Q: Let's take the bacterial phosphocarrier protein HPr, which relays phosphate during sugar uptake, and a nanobody (VHH) designed against it. All structures and binding outcomes here are calculated, and no experiment has tested them. Residue numbers simply count along each chain, not by an antibody numbering scheme.
The target, HPr: MKIVTGIVKANNGLTARLSTQIVAEANRFKSKCTIKVMDEEADLKSIMNVMALVVPTGNKFSIIIEGDDEEKAELAFNKLLPEIDLQ
The starting nanobody: EVQLVESGGGLVQPGGSLRLSCAASDYTFSTSVMGWYRQAPGKGREFVAAIKRNGITIYADSVKGRFTISRDNSKNTVYLQMNSLRAEDTAVYYCAAVPRGSLIEDYWGQGTQVTVSS

A model of the two together, with the target as the first chain:
């Protein structure tokens, strides 16, 4: 199990465009990817589940990764998140 | 209990248009997100479009500019206007919904066939 943490720094929170990017990254890996924000969880491979989340600017989030390729997925998210202001 | 019912599929010529509808069987069923997926023969299920209660939309790149998703929150209904249809749009189109208050449970319709004959 790997855990990647971040804070939403993007001006409008987790927008539809940012959601598309992070979901696309998650779908590159076979590992289960779950995003957690406060008391809510969503399947990070489902664009509709991620769209249902409310992730205001300034909130912390966690990406929980479990699977055979979890190390590769962790590296990919650590590279992606700063590029899209989700660190 | 709650059912998503798709309608509006059919056979159309390339360049034609179709409008798909999907309604929840219980009008008190409230969703945060509704959307459409499609599955062509021998392929995996592909995301098409989704819309939030507040009207924010996401489209797959392959349909952007040709398809328009909309919703009527008072009827728990989502629509997909499909214009400039191509042979590669041929698929079974599935309605999907995320209920309000639940982010881990997706509801799915049984699908409606769209066929674009070349």
How does the starting design sit?

A: In the model it covers a mostly greasy patch of HPr built around target residues I47, M48, M51 and A52, with A16 at one side and E40, N49 and L53 at another. From the binder, V33 in CDR1 rests against M48, M51 and A52. In CDR2, A50 and I58 cover the methionines, I47 and A16, while K52 hydrogen-bonds to the backbone of M51. In CDR3, A96 and V98 meet M48, L103 reaches E40, A52 and L53, and D106 hydrogen-bonds to N49. Framework residues Y37 and F47 add contacts to M48 and I47.

Q: The first step is I58L, in CDR2. What does it do?

A: Predicted affinity hardly moves, so the starting design remains the current lead. I58 lies against the target's A16, I47 and M51, and L58 touches the same three. Leucine is as large and as greasy as isoleucine, which probably explains the tie.

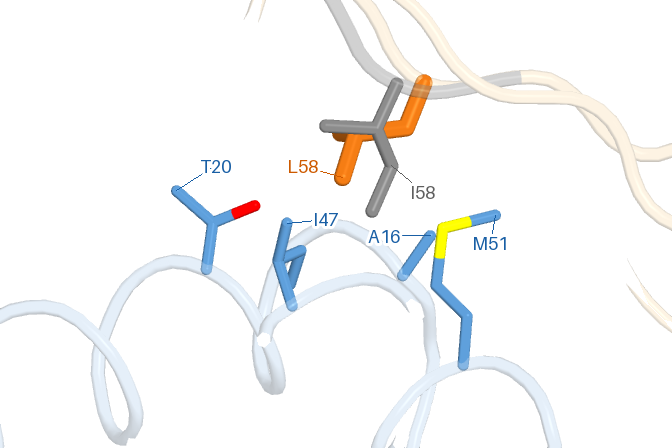
I58L, with the old side chain gray, the new one orange and target residues A16, T20, I47 and M51 blue. Each close-up shows one of several predicted models, with close polar atoms joined by dashes; the discussion ignores those that don't recur across predictions.

Q: Next come two CDR1 mutations together, S32Q+G35Q. S32 grazes the target's A52, and G35 grazes M48. How does the pair fare?

A: The modelled interaction gets much weaker, and the lead stays put. The model no longer settles on a placement for this variant, so there are no new contacts to read. Both mutations swap a small residue for a longer polar one beside a greasy surface, which may be too much to fit, but the pair doesn't show which one does the harm.

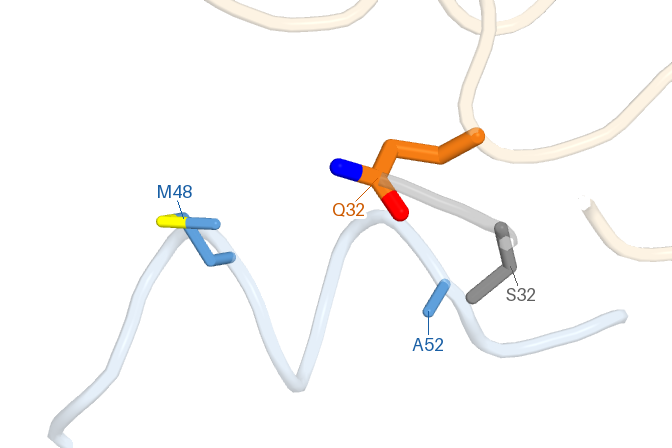
S32Q beside target residues M48 and A52.

Q: V33T is a single mutation in CDR1. V33 touches M48, M51 and A52 on the target. What happens with threonine?

A: It scores below the current lead, which is kept. The binding pose becomes uncertain, so V33's three contacts can't be counted on. Threonine is close to valine in size but carries a hydroxyl, so the likely cost is a polar group facing a greasy patch.

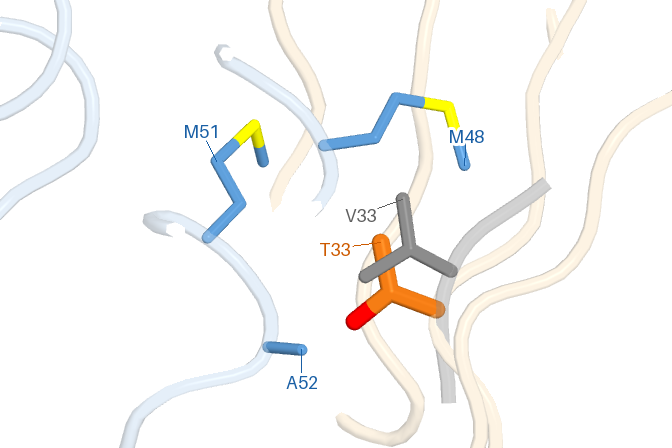
V33T beside target residues M48, M51 and A52.

Q: Now I56E in CDR2 plus D106M in CDR3. I56 only brushes A16 and M51, while D106 hydrogen-bonds to N49. Does the pair help?

A: Yes, predicted affinity increases, and the design with E56 and M106 becomes the current lead. E56 makes a hydrogen bond to the backbone of A16 and rests against that residue. M106 gives up the bond to N49 for light touches on S46, M48 and N49, and V98 now reaches N49 too. The new bond at A16 is a plausible source of the gain, though the two mutations aren't separated.

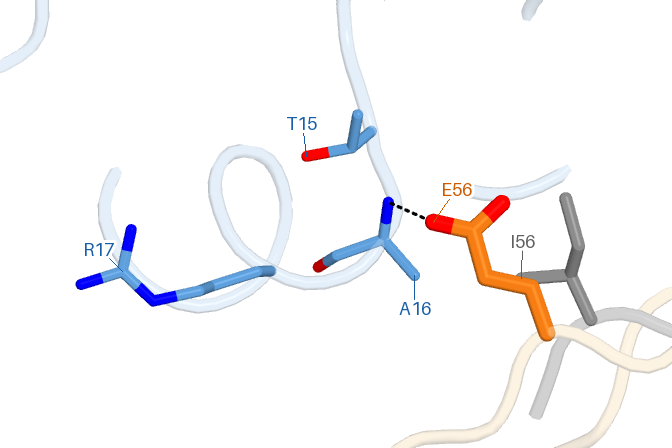
I56E beside target residues T15, A16 and R17.

Q: On that lead, G35R goes in with A96H. G35 is the CDR1 glycine near M48, and A96 is a CDR3 alanine resting on the same methionine. The outcome?

A: A large predicted loss, so neither mutation is kept. The model finds no dependable placement, and the contacts to M48 are in doubt. Two small residues facing one methionine both become bulky and polar, so crowding is a fair guess, with the blame unassigned.

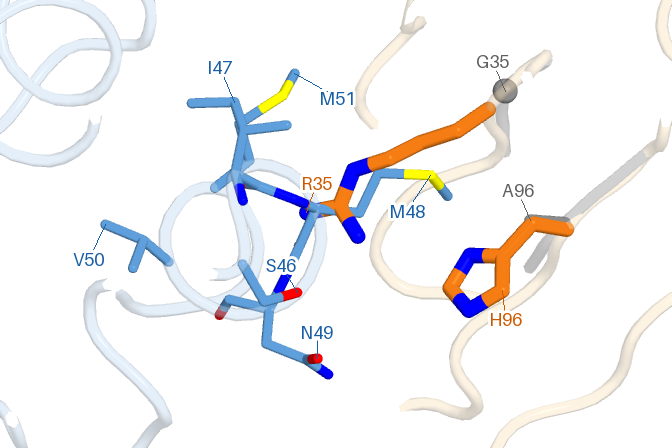
G35R and A96H laid onto the earlier design's pose, with target residues S46, I47, M48, N49, V50 and M51.

Q: What about G35L alone, which puts a greasy side chain opposite M48?

A: The predicted effect is strongly negative, and the lead is unchanged. Again the pose can't be trusted. Leucine should suit a methionine chemically, so this single mutation points to size as the problem: there may be no room for a side chain at 35.

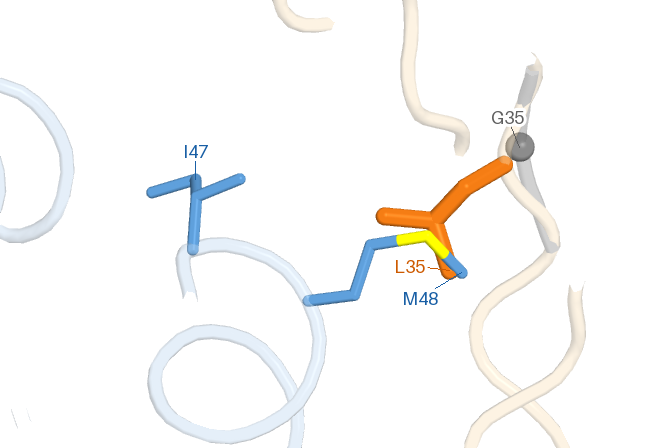
G35L laid onto the earlier design's pose, with target residues I47 and M48.

Q: The next step joins G35D with E105F. E105, in CDR3, gives N49 a hydrogen bond from its backbone. How does that turn out?

A: It lands far below the current lead, which carries on as before. With no reliable pose, the bond to N49 can't be confirmed. Aspartate at 35 adds both bulk and charge near M48, a likely burden, but E105F may contribute as well.

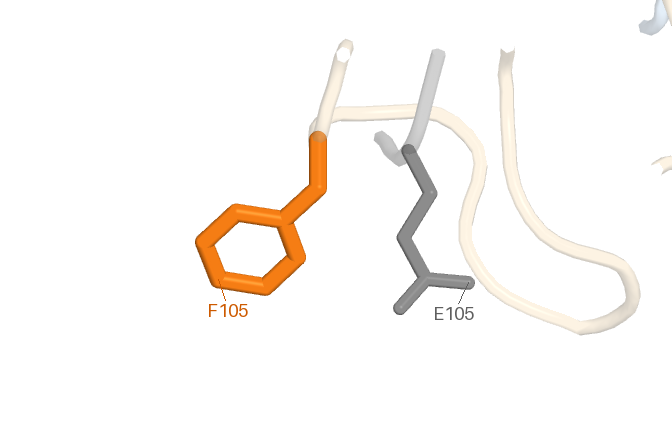
E105F, with no target residue close enough to be drawn.

Q: V33W+L103H changes two contact residues at once. V33 covers M48, M51 and A52; L103 lies on E40, A52 and L53, and its backbone bonds to N49. Is the trade worthwhile?

A: No, the modelled interaction becomes much weaker, and both original residues stay. The prediction gives no firm position for the new side chains. Tryptophan is far larger than valine, and histidine is more polar than leucine, so either could upset the fit; the step can't say which does.

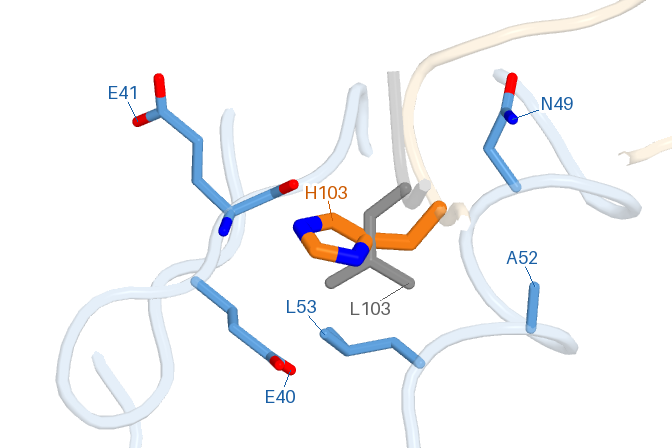
L103H beside target residues E40, E41, N49, A52 and L53.

Q: Position 58 comes up again, as I58R with I104V. I58 touches A16, I47 and M51, while I104 in CDR3 skims E41 and N49. What is the result?

A: Predicted affinity decreases, and the pair is dropped. R58 still lies against A16 and M51 but loses I47, while V104 now rests on E41. A long charged side chain is a poor match for greasy I47, which may account for the drop, though I104V is not tested apart from it.

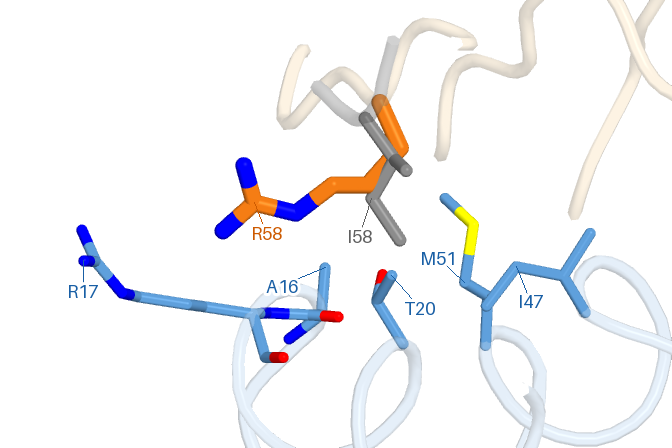
I58R beside target residues A16, R17, T20, I47 and M51.

Q: I51A trims a CDR2 side chain that only skims M51. Does the loss of bulk matter?

A: Barely, if at all: the score is level with the current lead, which is retained. A51 touches M51 as lightly as I51 does. With so little contact to begin with, there is probably little to lose.

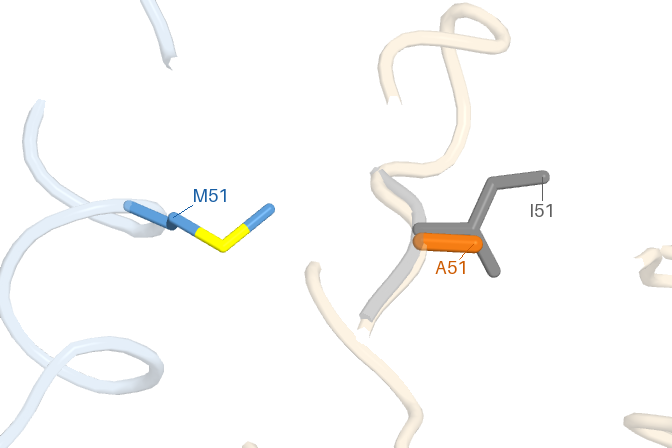
I51A beside target residue M51.

Q: I104F places an aromatic ring in CDR3 near E41 and N49. Does the larger side chain pay off?

A: There is no real change in the predicted interaction, so I104 stays. F104 sits more firmly on E41 than isoleucine does, yet nothing is gained. A greasy ring has little to offer a charged glutamate, which may be why the added contact counts for so little.

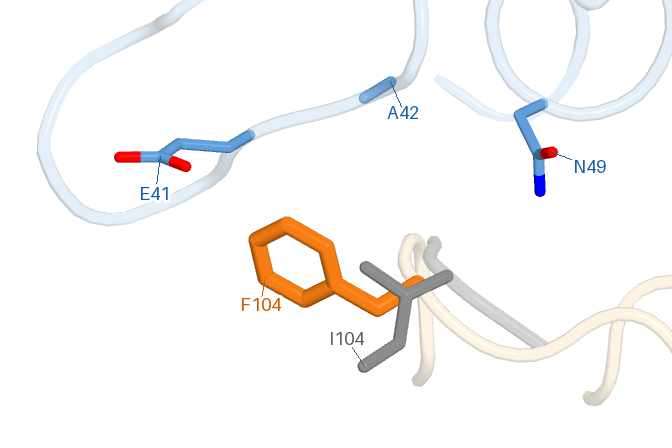
I104F beside target residues E41, A42 and N49.

Q: Then T57A+M106I. T57 brushes A16 from CDR2, and M106 lightly touches S46, M48 and N49 from CDR3. Where does this pair come out?

A: Roughly even with the current lead, which is not replaced. A57 has no lasting contact with the target, and I106 settles on N49. Elsewhere, A50 and A96 lose their hold on M48, and K52 loses its bond to the backbone of M51. The contacts don't explain why those losses leave the prediction unmoved.

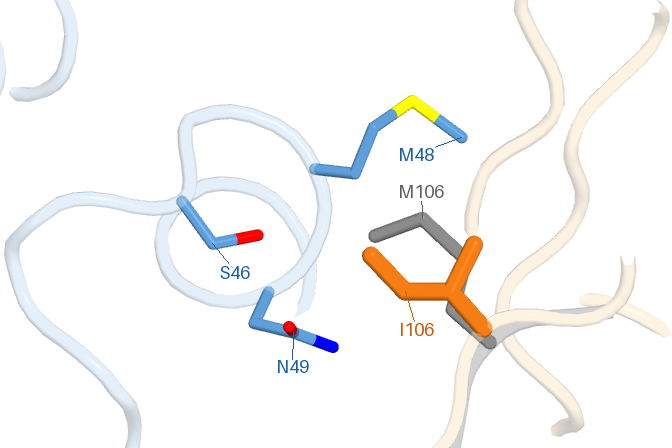
M106I beside target residues S46, M48 and N49.

Q: I58V shortens the CDR2 side chain at 58 while keeping it greasy. How does it compare?

A: It scores above the current lead and takes its place, so V58 is carried forward. V58 keeps A16 and M51 but gives up I47. K52's bond to the backbone of M51 and V98's contact with N49 go too, so a contact count would not foresee this gain. Perhaps the smaller side chain fits more comfortably between A16 and M51.

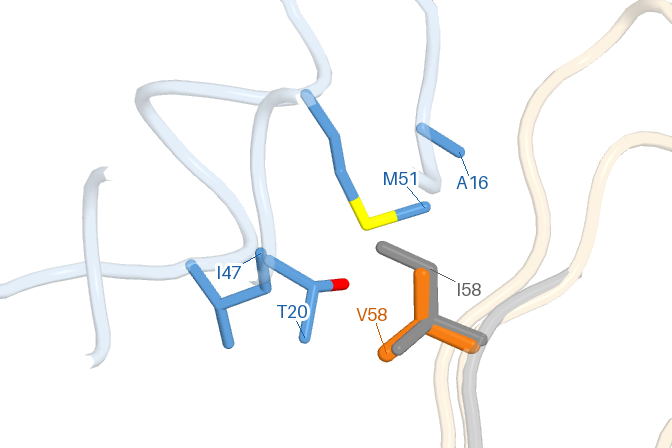
I58V beside target residues A16, T20, I47 and M51.

Q: G35M tries a long, flexible, greasy side chain against M48. Does flexibility rescue position 35?

A: It doesn't: the predicted loss is large, and glycine stays. The pose is again unreliable. Since methionine is greasy like its neighbour on the target, bulk remains the likeliest objection.

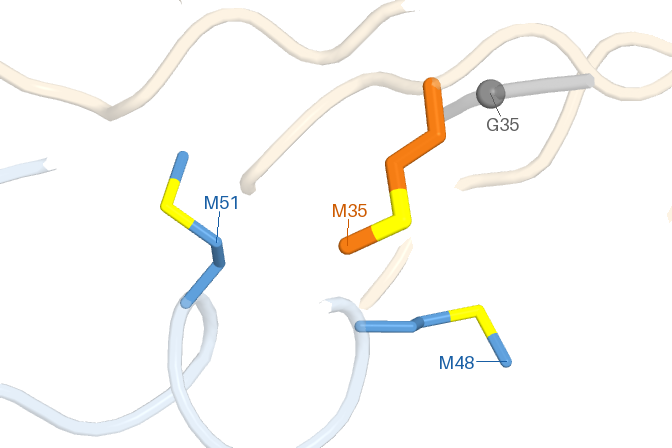
G35M beside target residues M48 and M51.

Q: L103P alters a CDR3 residue that touches E40, A52 and L53 and bonds to N49 through its backbone. Can proline do the same job?

A: The predicted effect is positive, and P103 joins the current lead. It keeps all three contacts and the backbone bond to N49. V98 also rests on N49 again, and the backbone of E105 bonds to that residue. Proline is rigid, so it may hold the loop in a shape that suits N49.

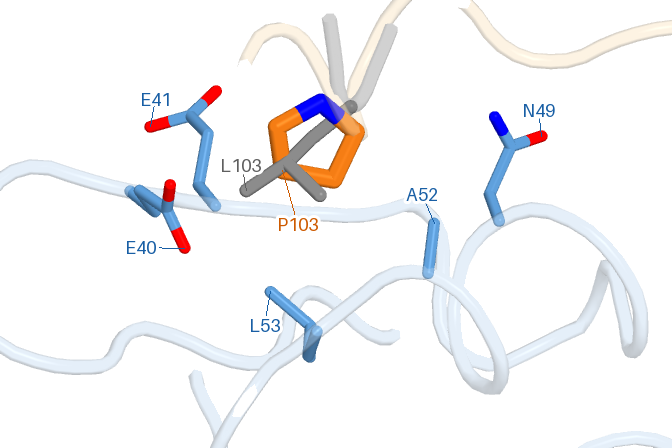
L103P beside target residues E40, E41, N49, A52 and L53.

Q: S30R+I104S pairs a CDR1 residue that has no steady target contact with the CDR3 residue now resting on E41. What comes of it?

A: The modelled interaction gets stronger, and both mutations enter the lead. R30 still makes no steady contact, and S104 touches E41 and N49 only lightly. Swapping a greasy side chain for a small polar one beside a glutamate is reasonable chemistry, but the share owed to each mutation is unknown.

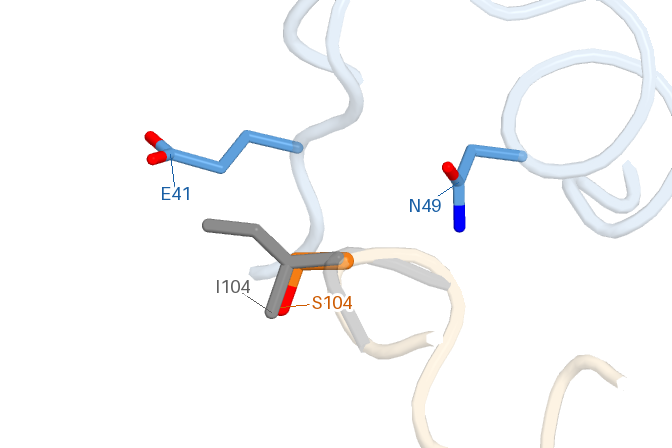
I104S beside target residues E41 and N49.

Q: So which design ends up on top?

A: The last one, carrying S30R, I56E, I58V, L103P, I104S and D106M. Its predicted affinity is far above that of the starting design, and its modelled interface is well defined.
The final nanobody: EVQLVESGGGLVQPGGSLRLSCAASDYTFRTSVMGWYRQAPGKGREFVAAIKRNGETVYADSVKGRFTISRDNSKNTVYLQMNSLRAEDTAVYYCAAVPRGSPSEMYWGQGTQVTVSS

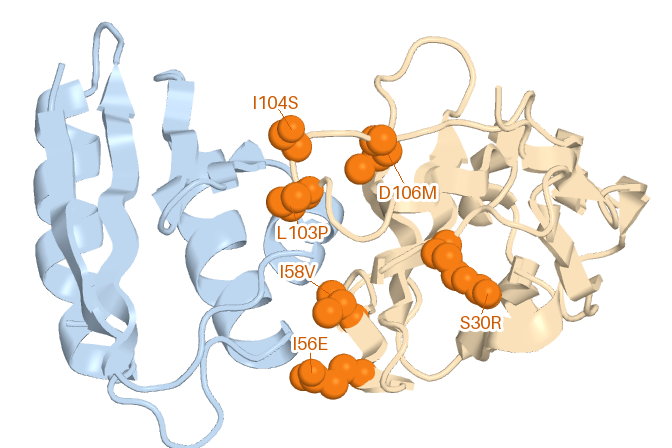
The whole final complex, target pale blue and binder pale orange, with the side chains that differ from the start as orange spheres.

Q: What does this face of HPr want from a binder?

A: The predictions favor a snug, greasy centre with polar contacts at its rim. Against M48, M51 and A52, V33 should stay a modest greasy residue: threonine does worse alone, and tryptophan fails in a pair. G35 should stay glycine, since all five replacements fall far behind, two of them as single mutations. A96 is best left small, though histidine there is tested only alongside G35R.

At 58, facing A16 and M51, valine is favored, leucine merely matches isoleucine, and arginine looks unsuitable, though it is tested only in a pair. At 56, glutamate can bond to the backbone of A16, a promising feature whose benefit isn't separated from D106M.

Around N49, backbone hydrogen bonds from 103 and 105 matter more than bulk, as far as the model shows. Proline suits 103, where it also covers E40, A52 and L53. Beside E41, extra greasy bulk at 104 brings no gain; serine is acceptable there, with its credit shared with S30R. Above all, avoid large side chains where the binder meets M48 closely, and don't judge a mutation by its number of contacts alone.